Fitting an antibody to an arginine-rich face of a MoaD/ThiS family protein

How does an antibody grip a surface crowded with positive charge? The target, a MoaD/ThiS family protein from unclassified Spirochaetota, presents arginines on helices and loops, together with a tryptophan and a glutamate. Arginine offers a charged tip for salt bridges and a hydrocarbon stem for packing, but burying the tip without a partner costs energy. The antibody must accommodate both properties while also covering the tryptophan ring.

Target sequence: MRREINITIKYYSGIARELGLEGYDSAKGVVLTVRAGTRLRTVLRRAGLRRLARYSYFRGGERISAWRVLKDRDEVSCLKPSGGG

Starting antibody variable domains: VH: DVQLQESGPSLVKPSQTLSLTCSVTGDSISNKDWSWIRKFPGNRLEYMGYVDTDDDTFYNPSLKSRISITRDTSKNQYYLDLNSVTTEDTATYYCANAPLDYWGQGTLVTVSA VL: DIVLTQSPATLSVTPGNSVSLSCRASQSVSDSLHWYQQKSHESPRLLIKYASSRESGIPSRFRGRGRGTRFRLSINSVETEDFGMYFCQQLLGDPLTFGGGTKLEIK

Predicted structure:
Amino acid sequence: MRREINITIKYYSGIARELGLEGYDSAKGVVLTVRAGTRLRTVLRRAGLRRLARYSYFRGGERISAWRVLKDRDEVSCLKPSGGG
Amino acid sequence: DVQLQESGPSLVKPSQTLSLTCSVTGDSISNKDWSWIRKFPGNRLEYMGYVDTDDDTFYNPSLKSRISITRDTSKNQYYLDLNSVTTEDTATYYCANAPLDYWGQGTLVTVSA
Amino acid sequence: DIVLTQSPATLSVTPGNSVSLSCRASQSVSDSLHWYQQKSHESPRLLIKYASSRESGIPSRFRGRGRGTRFRLSINSVETEDFGMYFCQQLLGDPLTFGGGTKLEIK
């Protein structure tokens, strides 16, 4: 069974610019279709993000692990930690 | 079924480099992220780090740049190098996938003069 | 680092009785907490993912619950094969960290 799901990644803290995302609309984020069972880390690496431990990830206002398996219609915010480097 | 097997010396002298190999069967190491963990005497576990599918690494800051994790996809192996060891590095070393769904059997490494 | 504190350090139980093991995090890890069992001379075995999801092949007498900073692993009607060490592990923050373990032993 190879079910696909739709997810949204919203980048903050200047991350979209660092990734070179042209035409990025912060209100919409990046909408992606991925296979069910895909981890957040996989999506972020495919987007070009590296050293994933340096970022914070949120879903529904709650911090989540980048190791988390994504669910259909997940919206994940990706930020740099406040006051961090 | 994926299986992991650690190999390397069981005794290392202080100041030397501890070098271990993890041999993986049942999957290509190119498909997953791979970890090293150690268990000290007294049952304390420490996550040491990982190498990912892009050869990017994360190392526990507690190891202060003494650690290197590398891989050789042609041999389906990945490696731990821990430099400048002391007796405090005596532990059972495990390889595992990340984020630690399945582990190798572990190998005891003693650091002693 | 996120510190995980497990209690009690040792738990003596007669087979057939039920127990509950505690894991407390120094800061919220949401539900990003796993439980492992390690028997003598074996590698750790994953029991519970993300606080409450049993890994495939794990008996239903193992149940996890909790969120945030307080987590429990319950074992209903302990069997002789259940004796050994139990560790919690968080995977929200890097580095990944483990609790100090609870030894489950026969009374």

Residues are numbered sequentially along each chain, without a standard antibody scheme. All structures and outcomes here are a model's predictions, not laboratory measurements. Each variant is built on and compared with the incumbent, the best design so far, which is initially the starting antibody.

Variant 1. The mutations are heavy-chain Asp33→Glu and light-chain Tyr50→Leu. The aspartate forms salt bridges with target Arg41 and Arg45 and lies against Trp67; the tyrosine hydrogen-bonds to the target's Trp67 backbone and rests on Arg68. The variant ranks about level with the incumbent, which stays. The glutamate keeps Arg41 and Trp67 but loses Arg45, which pairs with heavy-chain Asp56 instead. The leucine retains only the Arg68 packing. Neighbouring acids can apparently cover for one another.

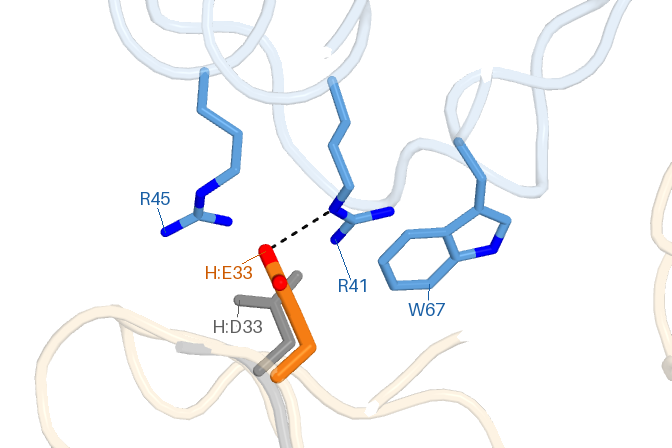
Heavy-chain Asp33→Glu, with the old side chain in gray, the new one in orange, and target Arg41, Arg45 and Trp67 in blue. Here and below, any dashes link polar atoms that lie close in one sampled model; a bond that most other predictions lack is treated as absent in the text.

Variant 2. Heavy-chain Asp56→Lys accompanies light-chain Leu92→Trp. The aspartate only grazes target Arg50 and Arg51, while the leucine lies along target Arg63, Ile64 and Ser65. This variant is far less likely to bind, by the model, which finds no reliable placement for it. Lysine may be repelled by the arginines, or tryptophan may be too bulky for the leucine's space.

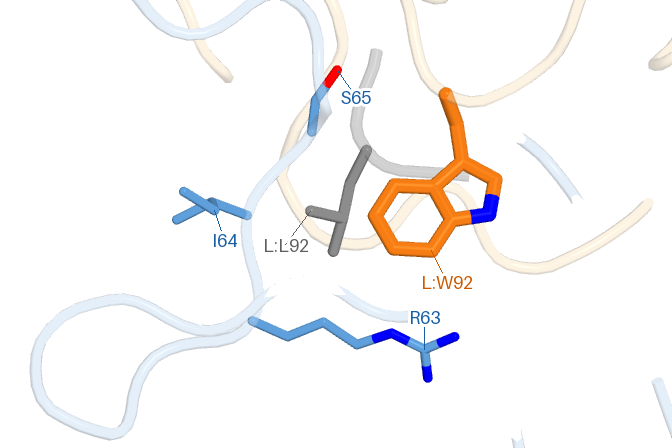
Light-chain Leu92→Trp beside target Arg63, Ile64 and Ser65.

Variant 3. Heavy-chain Asp52→Glu is combined with light-chain Leu91→Lys and Leu92→Val. The aspartate sits against target Arg45. Light-chain Leu91 touches target Trp67 and hydrogen-bonds through its backbone to Ser65, and its neighbour covers the target's Arg63–Ser65 stretch. Predicted binding is much worse, and the arrangement of the complex becomes uncertain. A new positive charge near the tryptophan is a plausible cause, although the longer acid and shortened hydrophobic side chain may also contribute.

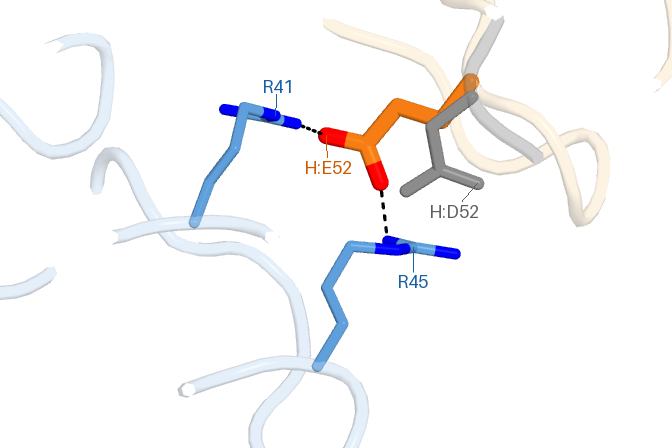
Heavy-chain Asp52→Glu beside target Arg41 and Arg45.

Variant 4. Heavy-chain Asp33→Pro and Asp54→Ser replace an acid that pairs with target Arg41 and Arg45 and another that pairs with target Arg50. The variant ranks far lower, with no dependable binding geometry. Removing both charges probably leaves the arginines short of partners, and proline may also distort its loop.

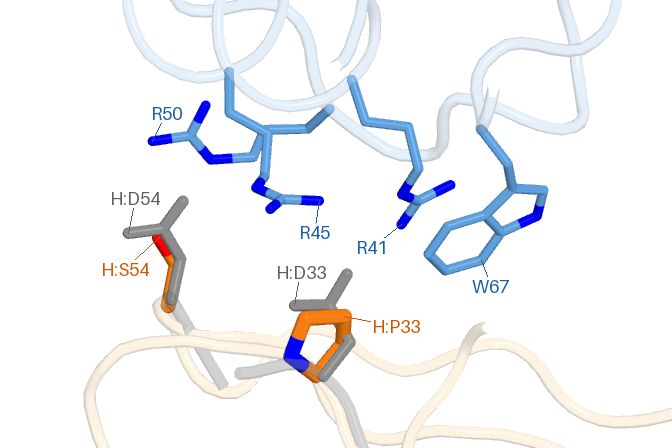
Heavy-chain Asp54→Ser and Asp33→Pro, laid onto the incumbent's pose, with target Arg41, Arg45, Arg50 and Trp67.

Variant 5. Heavy-chain Asp33→Arg comes with heavy-chain Tyr50→His. Both original residues contact target Arg41 and Trp67, the tyrosine hydrogen-bonding to Arg41 and the aspartate also reaching Arg45. The model judges binding much less likely and cannot settle on a complex. Charge reversal beside the target's arginines is the obvious suspect, though the smaller histidine ring is not tested alone.

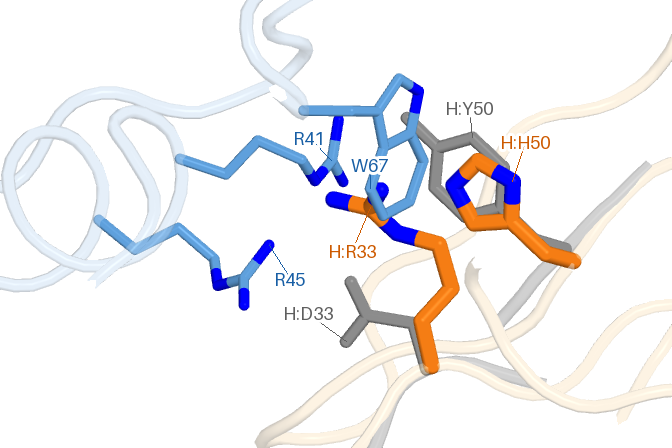
Heavy-chain Asp33→Arg and Tyr50→His, laid onto the incumbent's pose, with target Arg41, Arg45 and Trp67.

Variant 6. Here the mutations are heavy-chain Lys32→Tyr and light-chain Ser32→Gln. The lysine has no consistent target contact, and the serine just brushes target Ser65 and Arg68. The pair ranks lower than the incumbent. The glutamine gains a hydrogen bond to target Ser65, while the tyrosine makes no lasting contact. These contacts do not explain the decline, a reminder that an added hydrogen bond need not improve a design.

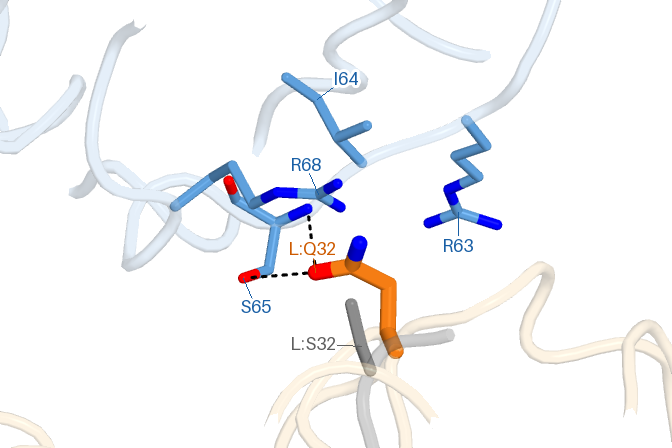
Light-chain Ser32→Gln beside target Arg63, Ile64, Ser65 and Arg68.

Variant 7. Heavy-chain Asp56→Glu is paired with light-chain Gly93→Ile. The aspartate lies at the margin of target Arg50 and Arg51, and the glycine has no regular contact. The variant is predicted to bind better and becomes the incumbent. The glutamate, longer by one methylene, packs against target Arg50 and forms a salt bridge with it, while the isoleucine meets target Arg63. Extra reach at either position may outweigh the loss of a hydrogen bond between light-chain Ser30 and target Glu62.

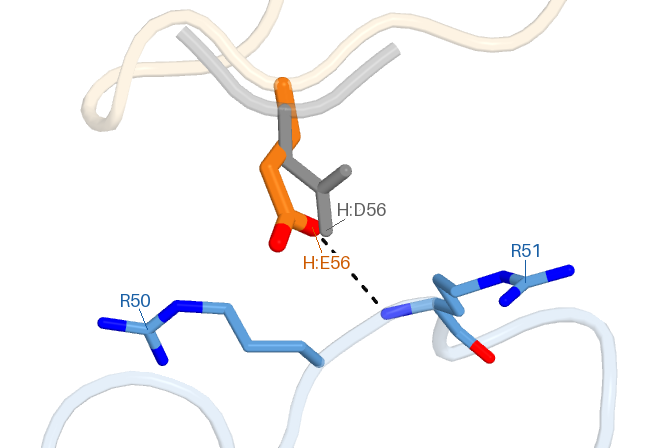
Heavy-chain Asp56→Glu beside target Arg50 and Arg51.

Variant 8. Heavy-chain Glu56→Leu and Ala98→Val join light-chain Asp94→Glu. The original residues contact target Arg50, Trp67 and Ala53, respectively. By the model, this combination is less likely to bind. The leucine lies against target Arg50 and Arg51 but cannot form a salt bridge. The valine and the new glutamate both touch target Trp67, while heavy-chain Asp33 loses contact with that ring. Lost charge pairing or crowding around the tryptophan could account for the result.

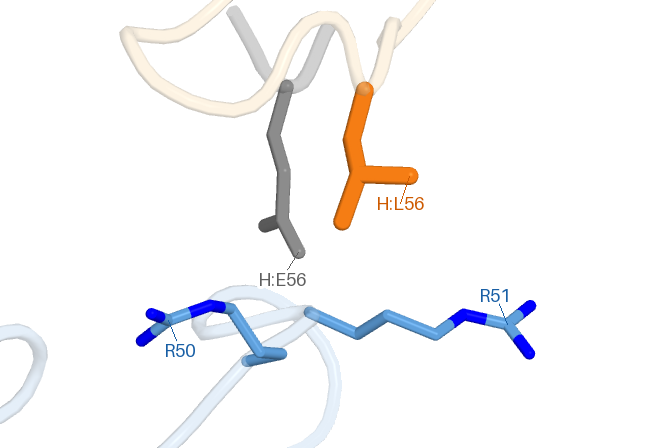
Heavy-chain Glu56→Leu beside target Arg50 and Arg51.

Variant 9. Both mutations are in the light chain: Ser30→Tyr and Leu96→Phe. The serine now touches target Arg63 and hydrogen-bonds to its backbone; the leucine scarcely reaches target Trp67. The variant ranks higher and takes over as incumbent. The tyrosine spreads across target Glu62 and Arg63, and the phenylalanine packs against Trp67, suggesting that the rings fill underused space. Elsewhere, heavy-chain Asp52 and Asp54 gain salt bridges to target Arg41 and Arg45, respectively. Heavy-chain Tyr50 loses its hydrogen bond to target Arg41, and light-chain Leu91 its packing on the tryptophan.

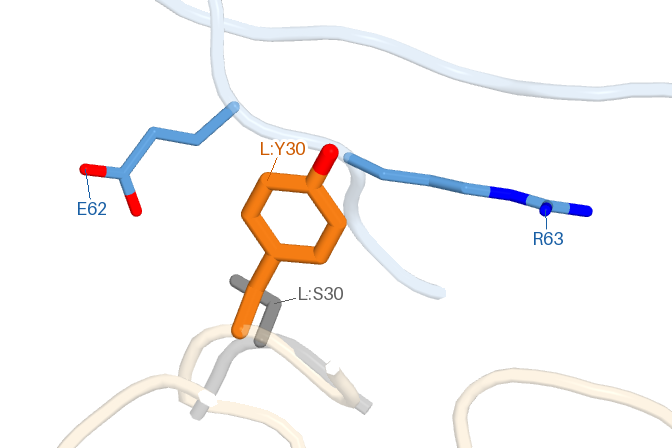
Light-chain Ser30→Tyr beside target Glu62 and Arg63.

Variant 10. Heavy-chain Thr53→Val and Glu56→Asp accompany light-chain Tyr30→Ser. The threonine hydrogen-bonds to target Arg45, the glutamate lies on target Arg50 and bonds to the Arg51 backbone, and the tyrosine covers target Glu62 and Arg63. Predicted binding worsens. The valine touches Arg45 without a hydrogen bond, while the aspartate preserves the glutamate's contacts. The serine bonds to Glu62 but leaves Arg63. Reduced packing there may matter, but its effect cannot be separated from the heavy-chain changes.

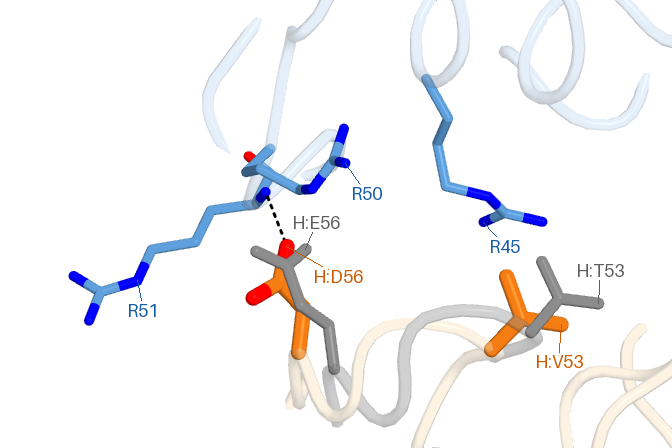
Heavy-chain Glu56→Asp and Thr53→Val beside target Arg45, Arg50 and Arg51.

Variant 11. Heavy-chain Ala98→Gly and Pro99→Ile are made with light-chain Phe96→Ser. All three original side chains lie against target Trp67, and the proline also touches target Arg39. The variant falls far down the ranking, and no convincing complex emerges. Together, the mutations probably dismantle the tryptophan's nonpolar enclosure and loosen the third heavy-chain loop.

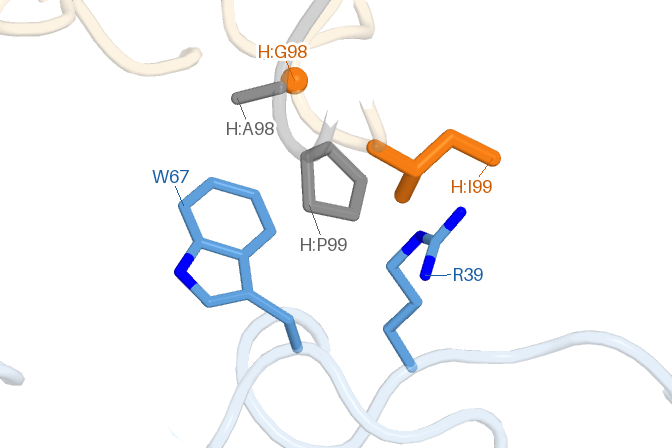
Heavy-chain Pro99→Ile and Ala98→Gly, laid onto the incumbent's pose, with target Arg39 and Trp67.

Variant 12. Light-chain Tyr30→Gly and Leu91→Asn replace the ring over target Glu62 and Arg63 and a residue whose backbone bonds to target Ser65. The model expects worse binding. The asparagine keeps that bond, which needs no particular side chain, but the glycine hardly contacts Glu62. Although light-chain Tyr50 gains hydrogen bonds to the target's Trp67 and Arg68 backbone, they may not repay the loss of the ring's packing.

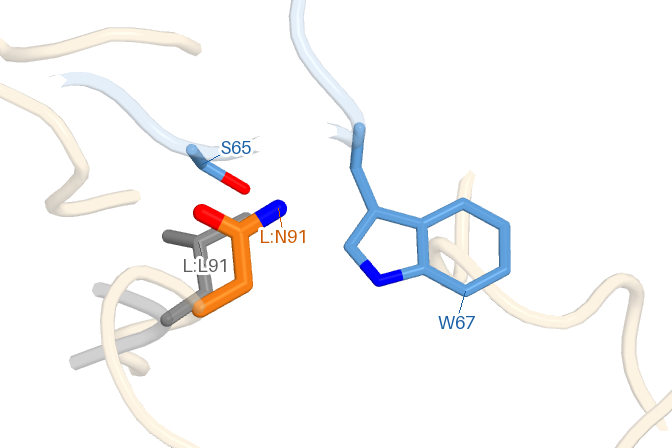
Light-chain Leu91→Asn beside target Ser65 and Trp67.

Variant 13. The mutations are light-chain Tyr30→Asp and Phe96→Leu, at the rings that contact target Glu62 and Arg63, and target Trp67, respectively. This design ranks far below the incumbent. The aspartate touches Arg63 and bonds to its backbone without forming a salt bridge, and the leucine has no sustained target contact. Lost aromatic packing is a likely cause. Repulsion from target Glu62 may add to it, since even a basic surface can have an acidic spot.

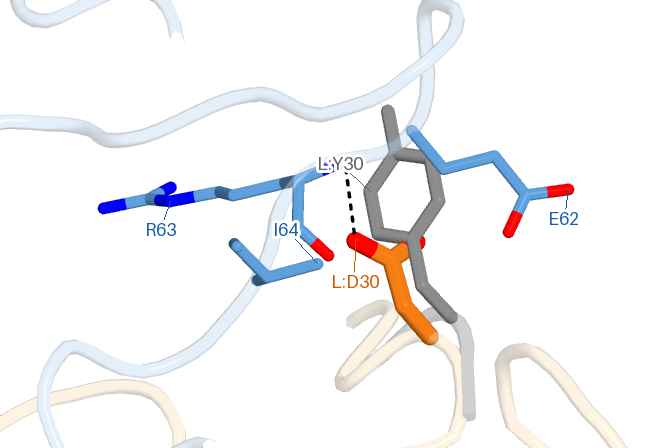
Light-chain Tyr30→Asp beside target Glu62, Arg63 and Ile64.

Variant 14. Light-chain Tyr30→Ile is tried with light-chain Asp31→Gln. The tyrosine rests on target Glu62 and Arg63, and the aspartate forms a salt bridge with target Arg68. Binding is predicted to be much worse, with no trustworthy orientation of the antibody. Neutral glutamine cannot supply the charge pairing, and branched isoleucine may be a poor substitute for a flat ring.

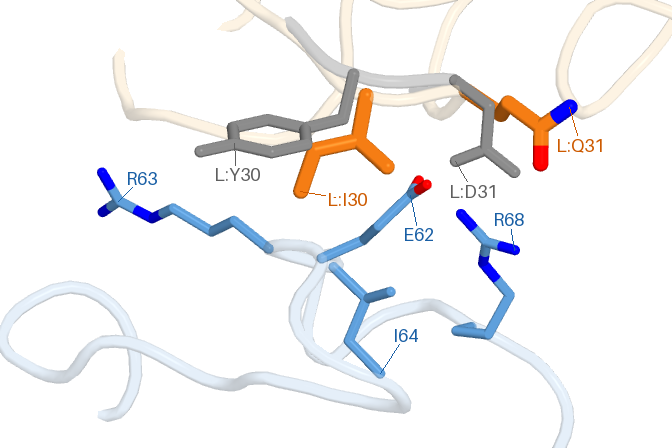
Light-chain Tyr30→Ile and Asp31→Gln, laid onto the incumbent's pose, with target Glu62, Arg63, Ile64 and Arg68.

Variant 15. Heavy-chain Thr53→Gln is combined with light-chain Ser32→Glu and Leu91→Ser. The threonine hydrogen-bonds to target Arg45, the serine skims target Ser65 and Arg68, and the leucine's backbone bonds to Ser65. The variant is more likely to bind, by the model, and replaces the incumbent. The glutamine and new serine make only marginal contacts. The glutamate, however, packs against target Ile64 and Ser65, hydrogen-bonds to both the side chain and backbone of Ser65, and forms a salt bridge with Arg68. It is the likeliest source of the gain, perhaps supplying a charge that glutamine lacks in variant 6, though neither mutation is tested alone.

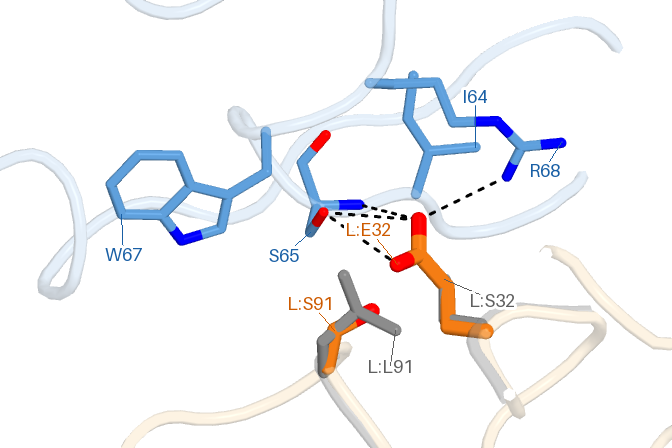
Light-chain Ser32→Glu and Leu91→Ser beside target Ile64, Ser65, Trp67 and Arg68.

Variant 15 is the best design overall, ranking far above the start with a confidently predicted interface. It carries heavy-chain Thr53→Gln and Asp56→Glu, and light-chain Ser30→Tyr, Ser32→Glu, Leu91→Ser, Gly93→Ile and Leu96→Phe.

Final antibody sequences: VH: DVQLQESGPSLVKPSQTLSLTCSVTGDSISNKDWSWIRKFPGNRLEYMGYVDQDDETFYNPSLKSRISITRDTSKNQYYLDLNSVTTEDTATYYCANAPLDYWGQGTLVTVSA VL: DIVLTQSPATLSVTPGNSVSLSCRASQSVYDELHWYQQKSHESPRLLIKYASSRESGIPSRFRGRGRGTRFRLSINSVETEDFGMYFCQQSLIDPFTFGGGTKLEIK

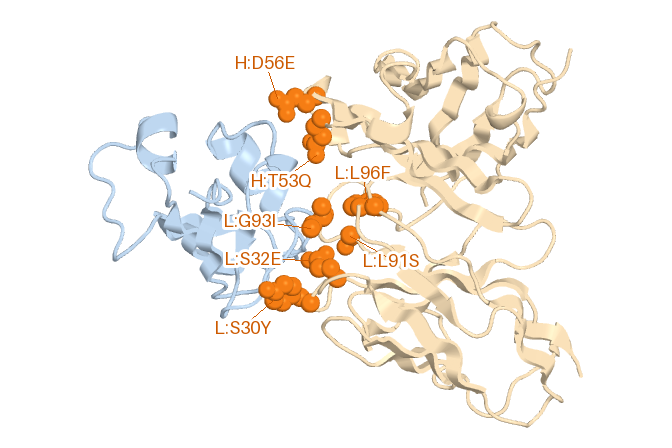
The whole final complex, with the target in pale blue, the antibody in pale orange, and side chains that differ from the start as orange spheres.

For this target, the predictions favor acids placed within reach of particular arginines. Heavy-chain Asp33, Asp52, Asp54 and Glu56 serve the cluster of target Arg41, Arg45, Arg50 and Arg51. Heavy-chain Asp101 pairs with target Arg39, and light-chain Asp31 and Glu32 pair with target Arg68. Target Glu62 takes the opposite charge, from light-chain Arg67.

Between these charges, the predictions favor close nonpolar packing. Heavy-chain Tyr50, Ala98 and Pro99 and light-chain Phe96 surround target Trp67, while light-chain Tyr30, Leu92 and Ile93 cover the target's Glu62–Ile64 loop. Because the mutations come in groups, individual assignments remain inferences. The patterns to avoid are positive charges facing the arginines, removal of the acids that pair with them, an acid beside target Glu62, and smaller replacements for the rings at light-chain positions 30 and 96.